# Side-chain replacements in a minibinder for glycerate kinase

The target was a bacterial glycerate kinase, or possibly one domain of it.

Target sequence: MNVLLIPDAFKDSLSSAEVAQAMKKGILEVHPNAEIYHITASDGGEGFLESVINYLPDAEKVYCDTVDPLGRPHRAAYLIDAARKDAYIELARASGLELLKAEERNPMRTSTKGTGIQIAHAIEQGMNTIYLGIGGSATNDAATGIASALGFEFLDEIGNTLEPSGQALTLIDSVKKSNVADDISFYAINDVLNPLYGPEGAAFTYAKQKGASQTEIESLEEGLQNISRVMKNATGKDYAQLPGAGAAGGTAYGLKAFLGAQFISGVSFLLQLAKFKELIKSKSIDVILTGEGCIDSQTAYGKLVSGVALESRPLNVPVVAVCGKLNLNPEEVRSLGLLAADQLFRPDQPEGYSYTHASELITERTRELIKLI

Starting minibinder sequence: MTVDELRDEFFAKYNKLTDKDEKLALVEEYYQRAYNMLTTQPEEADEIYGVMYIATMLIRALKQ

Predicted structure:
Amino acid sequence: MNVLLIPDAFKDSLSSAEVAQAMKKGILEVHPNAEIYHITASDGGEGFLESVINYLPDAEKVYCDTVDPLGRPHRAAYLIDAARKDAYIELARASGLELLKAEERNPMRTSTKGTGIQIAHAIEQGMNTIYLGIGGSATNDAATGIASALGFEFLDEIGNTLEPSGQALTLIDSVKKSNVADDISFYAINDVLNPLYGPEGAAFTYAKQKGASQTEIESLEEGLQNISRVMKNATGKDYAQLPGAGAAGGTAYGLKAFLGAQFISGVSFLLQLAKFKELIKSKSIDVILTGEGCIDSQTAYGKLVSGVALESRPLNVPVVAVCGKLNLNPEEVRSLGLLAADQLFRPDQPEGYSYTHASELITERTRELIKLI
Amino acid sequence: MTVDELRDEFFAKYNKLTDKDEKLALVEEYYQRAYNMLTTQPEEADEIYGVMYIATMLIRALKQ
């Protein structure tokens, strides 16, 4: 029997490596001759580029002279895989909130231009594919800064070129497209589902924590509606309601609308880096074991278990899960694409028992689950 | 000239006009003057964008 382990950490209890060891013990108690393979999931404490290096140790760090969110001189690193012509760029390295002192933070004034300069640099280095991790942004400019650095021009009602920023969004009347990035494949990696605008959109959900006042939030909201209207008029396409379009102050929207980017989840991205599909085929994997601290229907998107189940479905490999607590009935478990799932929690156990005895309980649950294969 | 003086002059002239084409020409003139001030008076940028915003809304309303 060939088994693949892809557990997450059980927060405040066990690391992902400790969960994997407990699973391995349970499997070998039932199938002593099992071949066990392991993909290490991220522990969640590292940045996007650090996570990429964990899966791609041959990736090269490249430094780029660029600008920060306020347009000041800045130098930031990104990663390349020269053999594949892939670049990995973290939005927060040039356009991140933590680059700014608290009093400087205002998404009306900031732009993603510095990240656009990194993208242009990667294109000049001969890269064909660009993966963008878009967490931690200081901006609400719908990636107009990125597009501008790639040769796009955003024009006002009079025909002047506007310098991209959150506050410039409402003034935009038309766009002149650039062809600099026409042959480049773009991927935006993030795990939020917010639309571009509306009560759950980028401005109302995130702009306050980036430093916007209530009046400024309303102005940014109007600006996001305006750029969506301008792009719909120019292209006939409306991506404003696309799940995740509001990520990073609308950066995901702009990557899609200006550059044709595809959205992928963090889990799907990391499984791709780990060569998950290739491993399953080359090792003839019979079953996948995964797990995390809690599985419920409201937080399943972007979680490891749901991502593993989704990515394994076309490969016809059964997936079983062990979790700390399972808030799903059996029909909901099957709807996620799992053959079975079990939890460490039992209502008749002492308080905190599943945390303090997690390793032995994971072994026990794994032993029972693996018997179903 | 300060941005406040520009704005006050703009509104005073605008409120005296009734013809849509004359209003539109005035609004485009004051928008352009505010836009040029972003280069010459960048320390007043927030107030300049305020004038540009109001002018943009008036242009859009007049073209309807």

All structures and binding effects described here were computed, and none was measured.

## 1. Q32E/R60P

In the starting design, which served as the parent, Q32 on helix 2 formed a hydrogen bond with target N160. Binder R60, on helix 3, formed a salt bridge with target E157 and hydrogen bonds to the backbone of T170 and I172, while lying near the positively charged R229.

The mutant was predicted to bind worse, and it could not be placed reliably on the target. Proline offers none of arginine's polar interactions and tends to disrupt helices, but the added charge at position 32 may also have contributed.

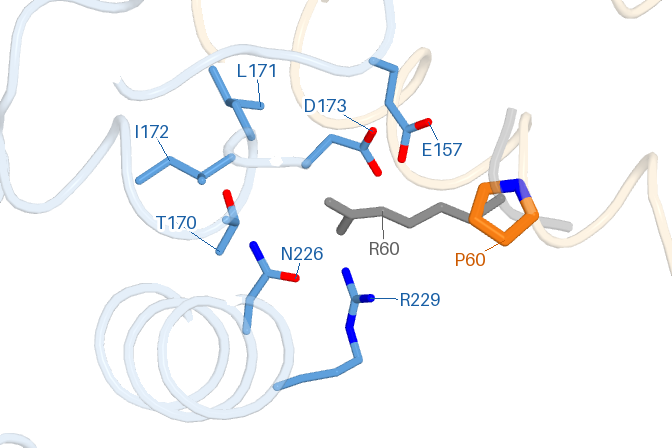
R60P overlaid on the parent's pose near target E157, T170, I172 and R229, with the old side chain gray, the new one orange and target residues blue. Dashes in these pictures mark polar contacts in a single prediction; the text follows the consensus of the predictions, so the two can differ.

## 2. Y35R/M52F

Binder Y35, on helix 2, lay against target N160 and hydrogen-bonded to the backbone of T161. M52, on helix 3 of the binder, rested on target L171.

Computed binding went down sharply, leaving no dependable model of the complex. Arginine may have been a poor substitute for the tyrosine ring, or the rigid phenylalanine may have fitted L171 less well than flexible methionine. The two effects could not be separated.

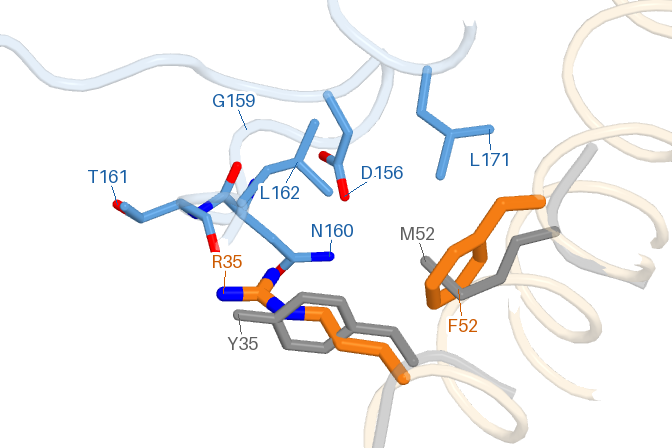
Y35R/M52F superimposed on the parent's pose, with target N160, T161 and L171.

## 3. Y31F

The side chain of Y31, on binder helix 2, packed against D156 and I158 in a target loop and formed a hydrogen bond with D156.

The predicted effect was strongly negative, and the binder's position became uncertain. Phenylalanine keeps the ring and lacks only the hydroxyl, so the hydrogen bond to D156 was probably an important anchor.

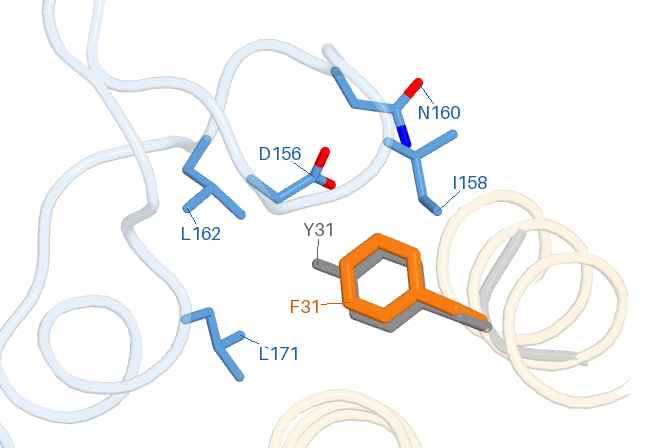
Y31F in the parent's pose beside target D156 and I158.

## 4. D46E

On helix 3, binder D46 made a salt bridge with R109 in a target loop.

This replacement was predicted to destabilize the complex, and no trustworthy arrangement of the two proteins emerged. Glutamate retains the negative charge but is one methylene longer, which suggested that the reach of the carboxylate mattered as well as its charge.

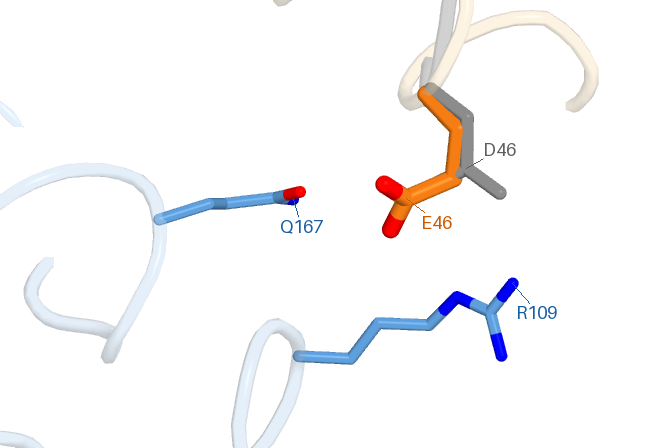
D46E laid onto the parent's pose near target R109 and Q167.

## 5. E28A/R60Y

Binder E28, on helix 2, leaned against target I158. It was replaced together with R60, the partner of target E157 and the T170 and I172 backbone.

The mutant was predicted to bind much more weakly, with no well-defined docking position. Alanine offers less surface to I158, while tyrosine can neither form a salt bridge nor reproduce arginine's spread of hydrogen-bond donors. Either loss could have been responsible.

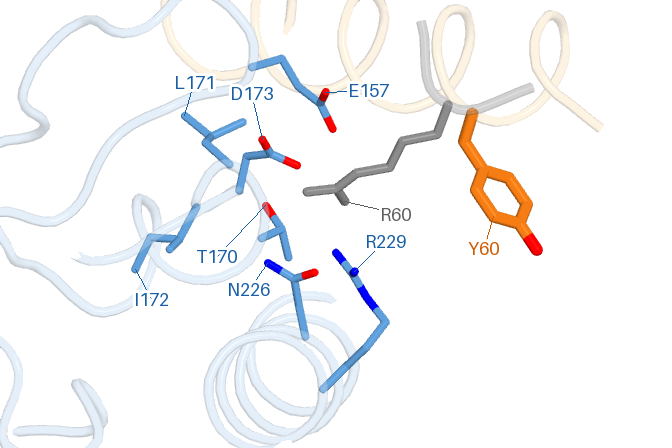
R60Y superimposed on the parent's pose among target E157, T170, I172 and R229.

## 6. R60Q

Here binder R60, which linked target E157 to the backbone of T170 and I172, was replaced alone with a neutral amide.

Computed binding fell steeply, and the new contacts could not be assigned with confidence. Glutamine can donate hydrogen bonds, but it is shorter than arginine and uncharged. Any relief from repulsion by target R229 apparently counted for less than the interactions given up.

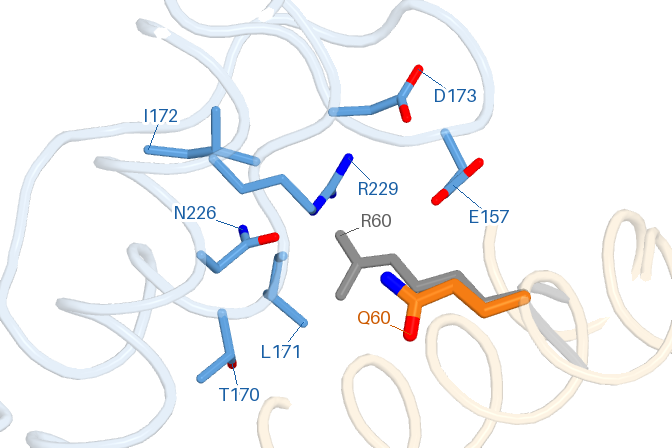
R60Q in the parent's pose, with target E157, T170, I172 and R229 nearby.

## 7. D46E/R60Y

This mutant altered two salt-bridging residues on binder helix 3: D46, paired with target R109, and R60, paired with target E157.

It was predicted to bind far worse and had no reliable pose. D46E alone had carried a smaller predicted penalty, so the tyrosine probably added to the damage, consistent with a need for arginine's charge and hydrogen bonds.

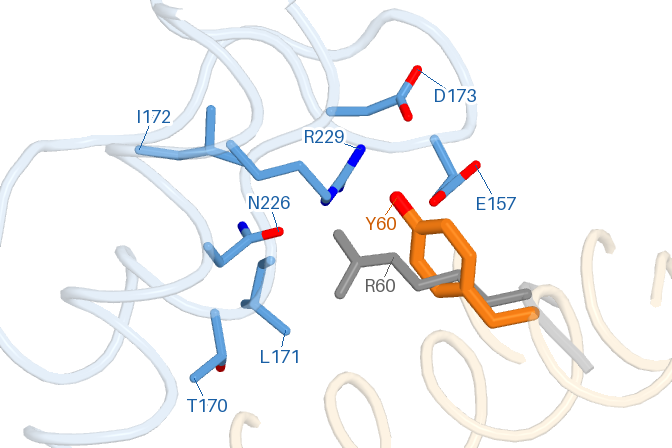
R60Y from the D46E/R60Y mutant, overlaid on the parent's pose near target E157, T170 and I172.

## 8. R60A

Alanine cut binder R60 back to a methyl group, removing the atoms that reached target E157, T170 and I172.

The replacement was predicted to destabilize the complex greatly, and the binder's placement was again unresolved. Because alanine is small and suits helices, crowding or helix disruption was an unlikely cause. The loss of the arginine's interactions was the simpler explanation.

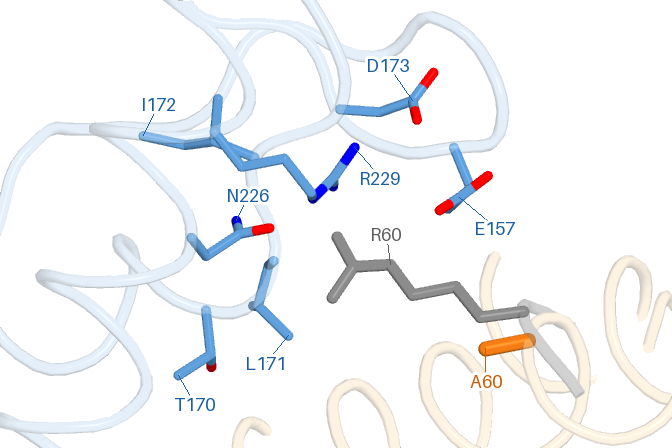
R60A laid onto the parent's pose, facing target E157, T170 and I172.

## 9. T18D

T18 lay in a binder loop and had no persistent contact with the target.

Computed binding went up, and this mutant became the parent. D18 made no lasting contact either, so the interface did not explain the gain. An effect on the loop's conformation or on the binder's overall charge was possible but unproven.

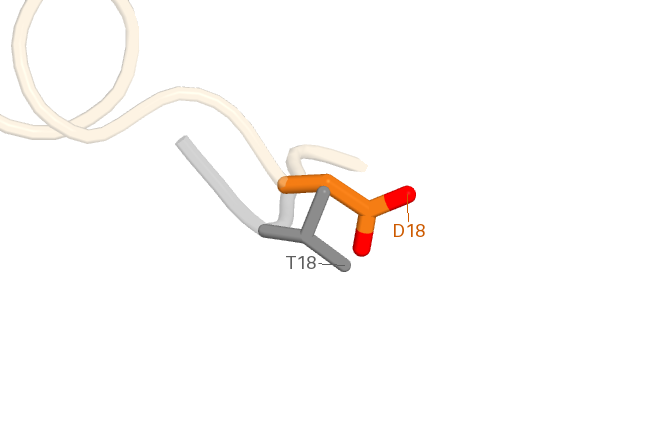
T18D in the binder, with no target residue close enough to be drawn.

## 10. I59M

In the T18D parent, I59 on helix 3 packed against target E157.

Predicted binding was essentially unchanged, and the replacement was not kept. M59 also rested on E157, while binder Y49 picked up a contact with target A168. Branched and unbranched nonpolar side chains of this size seemed to cover E157 about equally well.

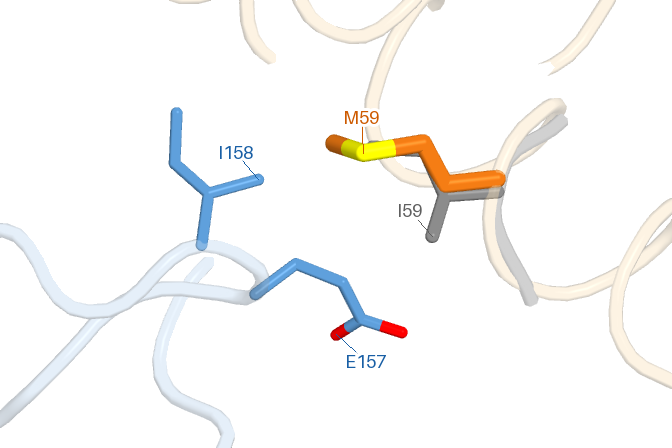
I59M next to target E157 and I158.

## 11. R60Q

Glutamine was tried at position 60 again, now with T18D present. The parent's arginine still engaged target E157 and the backbone of T170 and I172.

The predicted effect was once more strongly negative, with no credible docked structure. Whatever D18 contributed, it evidently could not compensate for the missing arginine.

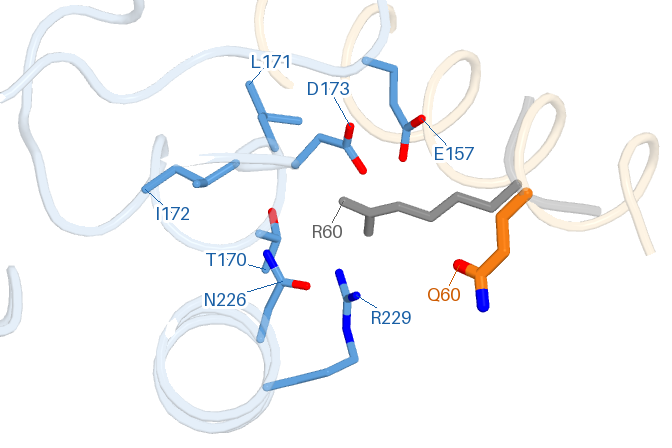
R60Q in the T18D background, superimposed on the parent's pose near target E157, T170 and I172.

## 12. Y53T

Binder Y53, on helix 3, packed against T170 and E222, both in target helices, and hydrogen-bonded to E222.

The mutant was predicted to bind more tightly, and Y53T joined T18D in the parent. The smaller T53 only grazed target T170 and L171 and no longer reached E222. These reduced contacts did not account for the improvement, although removing a bulky ring may have let the helix settle more comfortably.

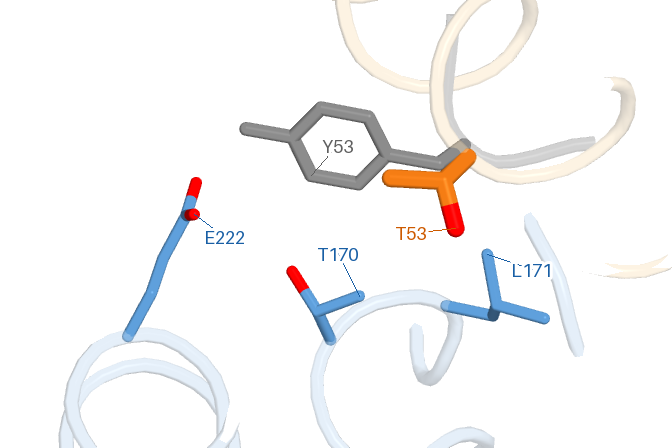
Y53T beside target T170, L171 and E222.

## 13. G50P/M57R

Both positions lay on binder helix 3. G50 had no regular partner on the target, and M57 only brushed target T170.

Together the replacements were predicted to stabilize the complex, and both were carried forward. R57 formed a salt bridge with target E222, the acid formerly engaged by Y53, while P50 still made no steady contact. The new charge pair was a plausible source of the gain, but proline could have changed the helix's shape, and neither replacement was tested alone.

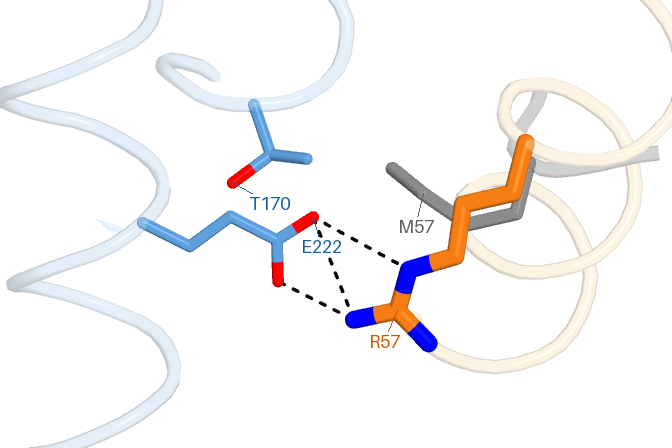
M57R with target T170 and E222.

## 14. R60K

In the updated parent, R60 retained its salt bridge to target E157 and its hydrogen bonds to the T170 and I172 backbone. Lysine preserved the positive charge.

The mutant was predicted to bind more weakly and was set aside. K60 made only glancing contact with target E157 and N226. Binder T56 lost its packing against target L171, although Y49 gained contact with A168. Charge alone thus seemed insufficient: arginine's broad guanidinium group can engage an acid and backbone carbonyls together more readily than lysine's amino group.

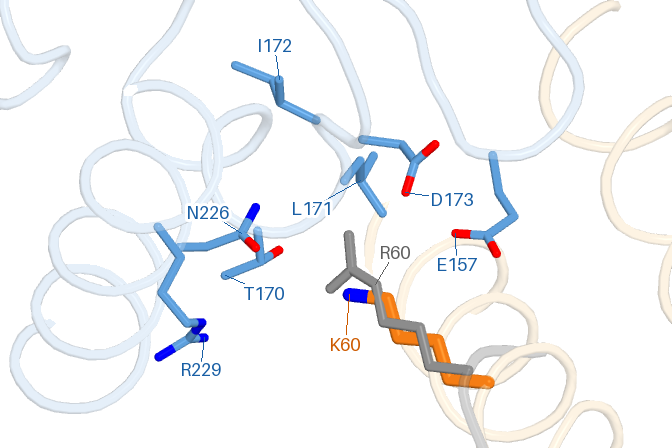
R60K among target E157, T170, I172 and N226.

## 15. Y49F

Y49, on binder helix 3, lay against Q167 and L171 in a target helix.

Computed binding went down, so tyrosine was retained. F49 kept both contacts and added target A168, which left the decline unexplained by packing. The hydroxyl had no identified hydrogen-bond partner on the target, though it may have suited a partly exposed, polar setting.

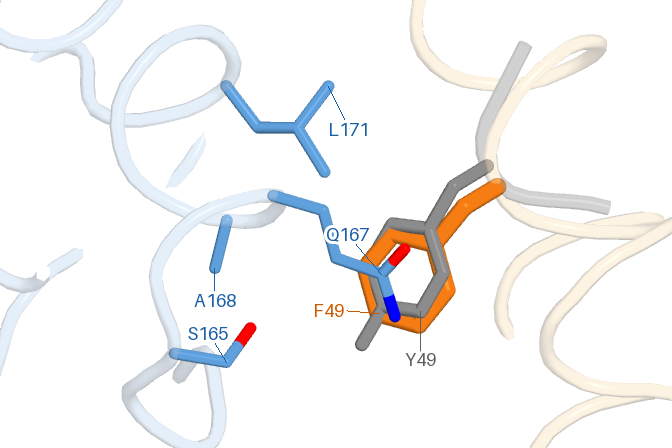
Y49F near target S165, Q167, A168 and L171.

## 16. I59A

Binder I59, which rested against target E157 on helix 3's contact face, was shortened to alanine.

The predicted effect was negative, and the parent stayed as it was. A59 scarcely reached E157. Since methionine had been tolerated, this position probably needed enough nonpolar bulk to cover the glutamate's side chain, with some freedom in shape.

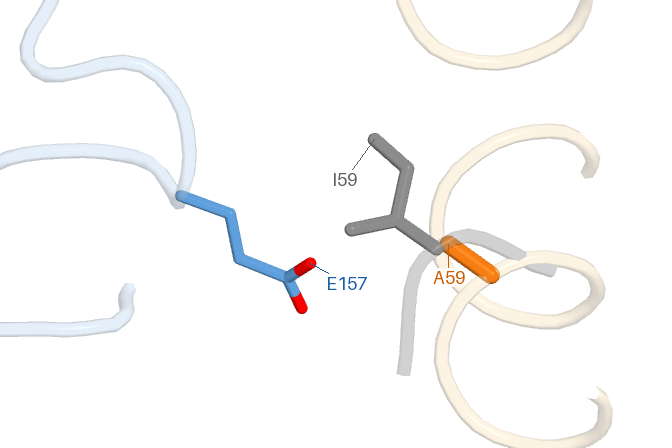
I59A opposite target E157.

## The resulting design and the target's preferences

The best design was T18D/G50P/Y53T/M57R. It was predicted to bind far better than the starting minibinder, and its interface was modelled with confidence.

Final minibinder sequence: MTVDELRDEFFAKYNKLDDKDEKLALVEEYYQRAYNMLTTQPEEADEIYPVMTIATRLIRALKQ

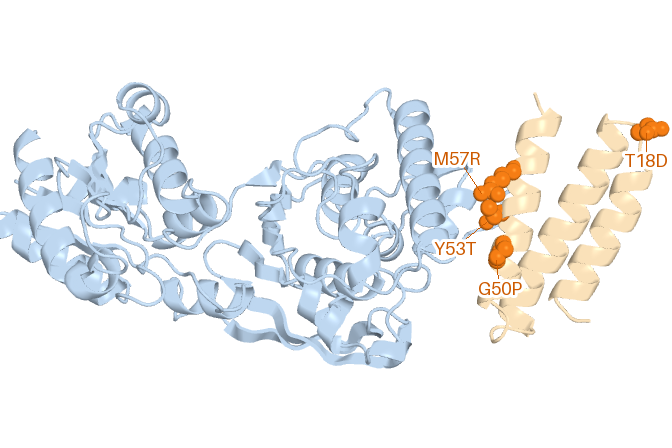
The whole final complex, with the target pale blue, the binder pale orange and the side chains that differ from the start shown as orange spheres.

The predictions favored keeping the binder's polar anchors exactly: arginine at 60 for target E157 and the T170 and I172 backbone, tyrosine at 31 for D156, and aspartate at 46 for R109. Around these, they favored tyrosine at 49 against target Q167 and L171, and isoleucine or methionine at 59 against E157.

The remaining interface comprised binder E28 on target I158, Q32 and Y35 at N160 and T161, M52 and T56 on L171, and K63 paired with E157. None was replaced alone, so their individual requirements stayed uncertain.

Gains in computed binding came from positions outside the anchors: threonine in place of the large tyrosine at 53, arginine at 57 facing target E222 together with proline at 50, and aspartate in the loop at 18. The predictions argued against replacing R60, shrinking I59 to alanine, removing the hydroxyl of Y31 or Y49, or lengthening D46. On this target, even chemically similar replacements at the anchors were predicted to weaken binding.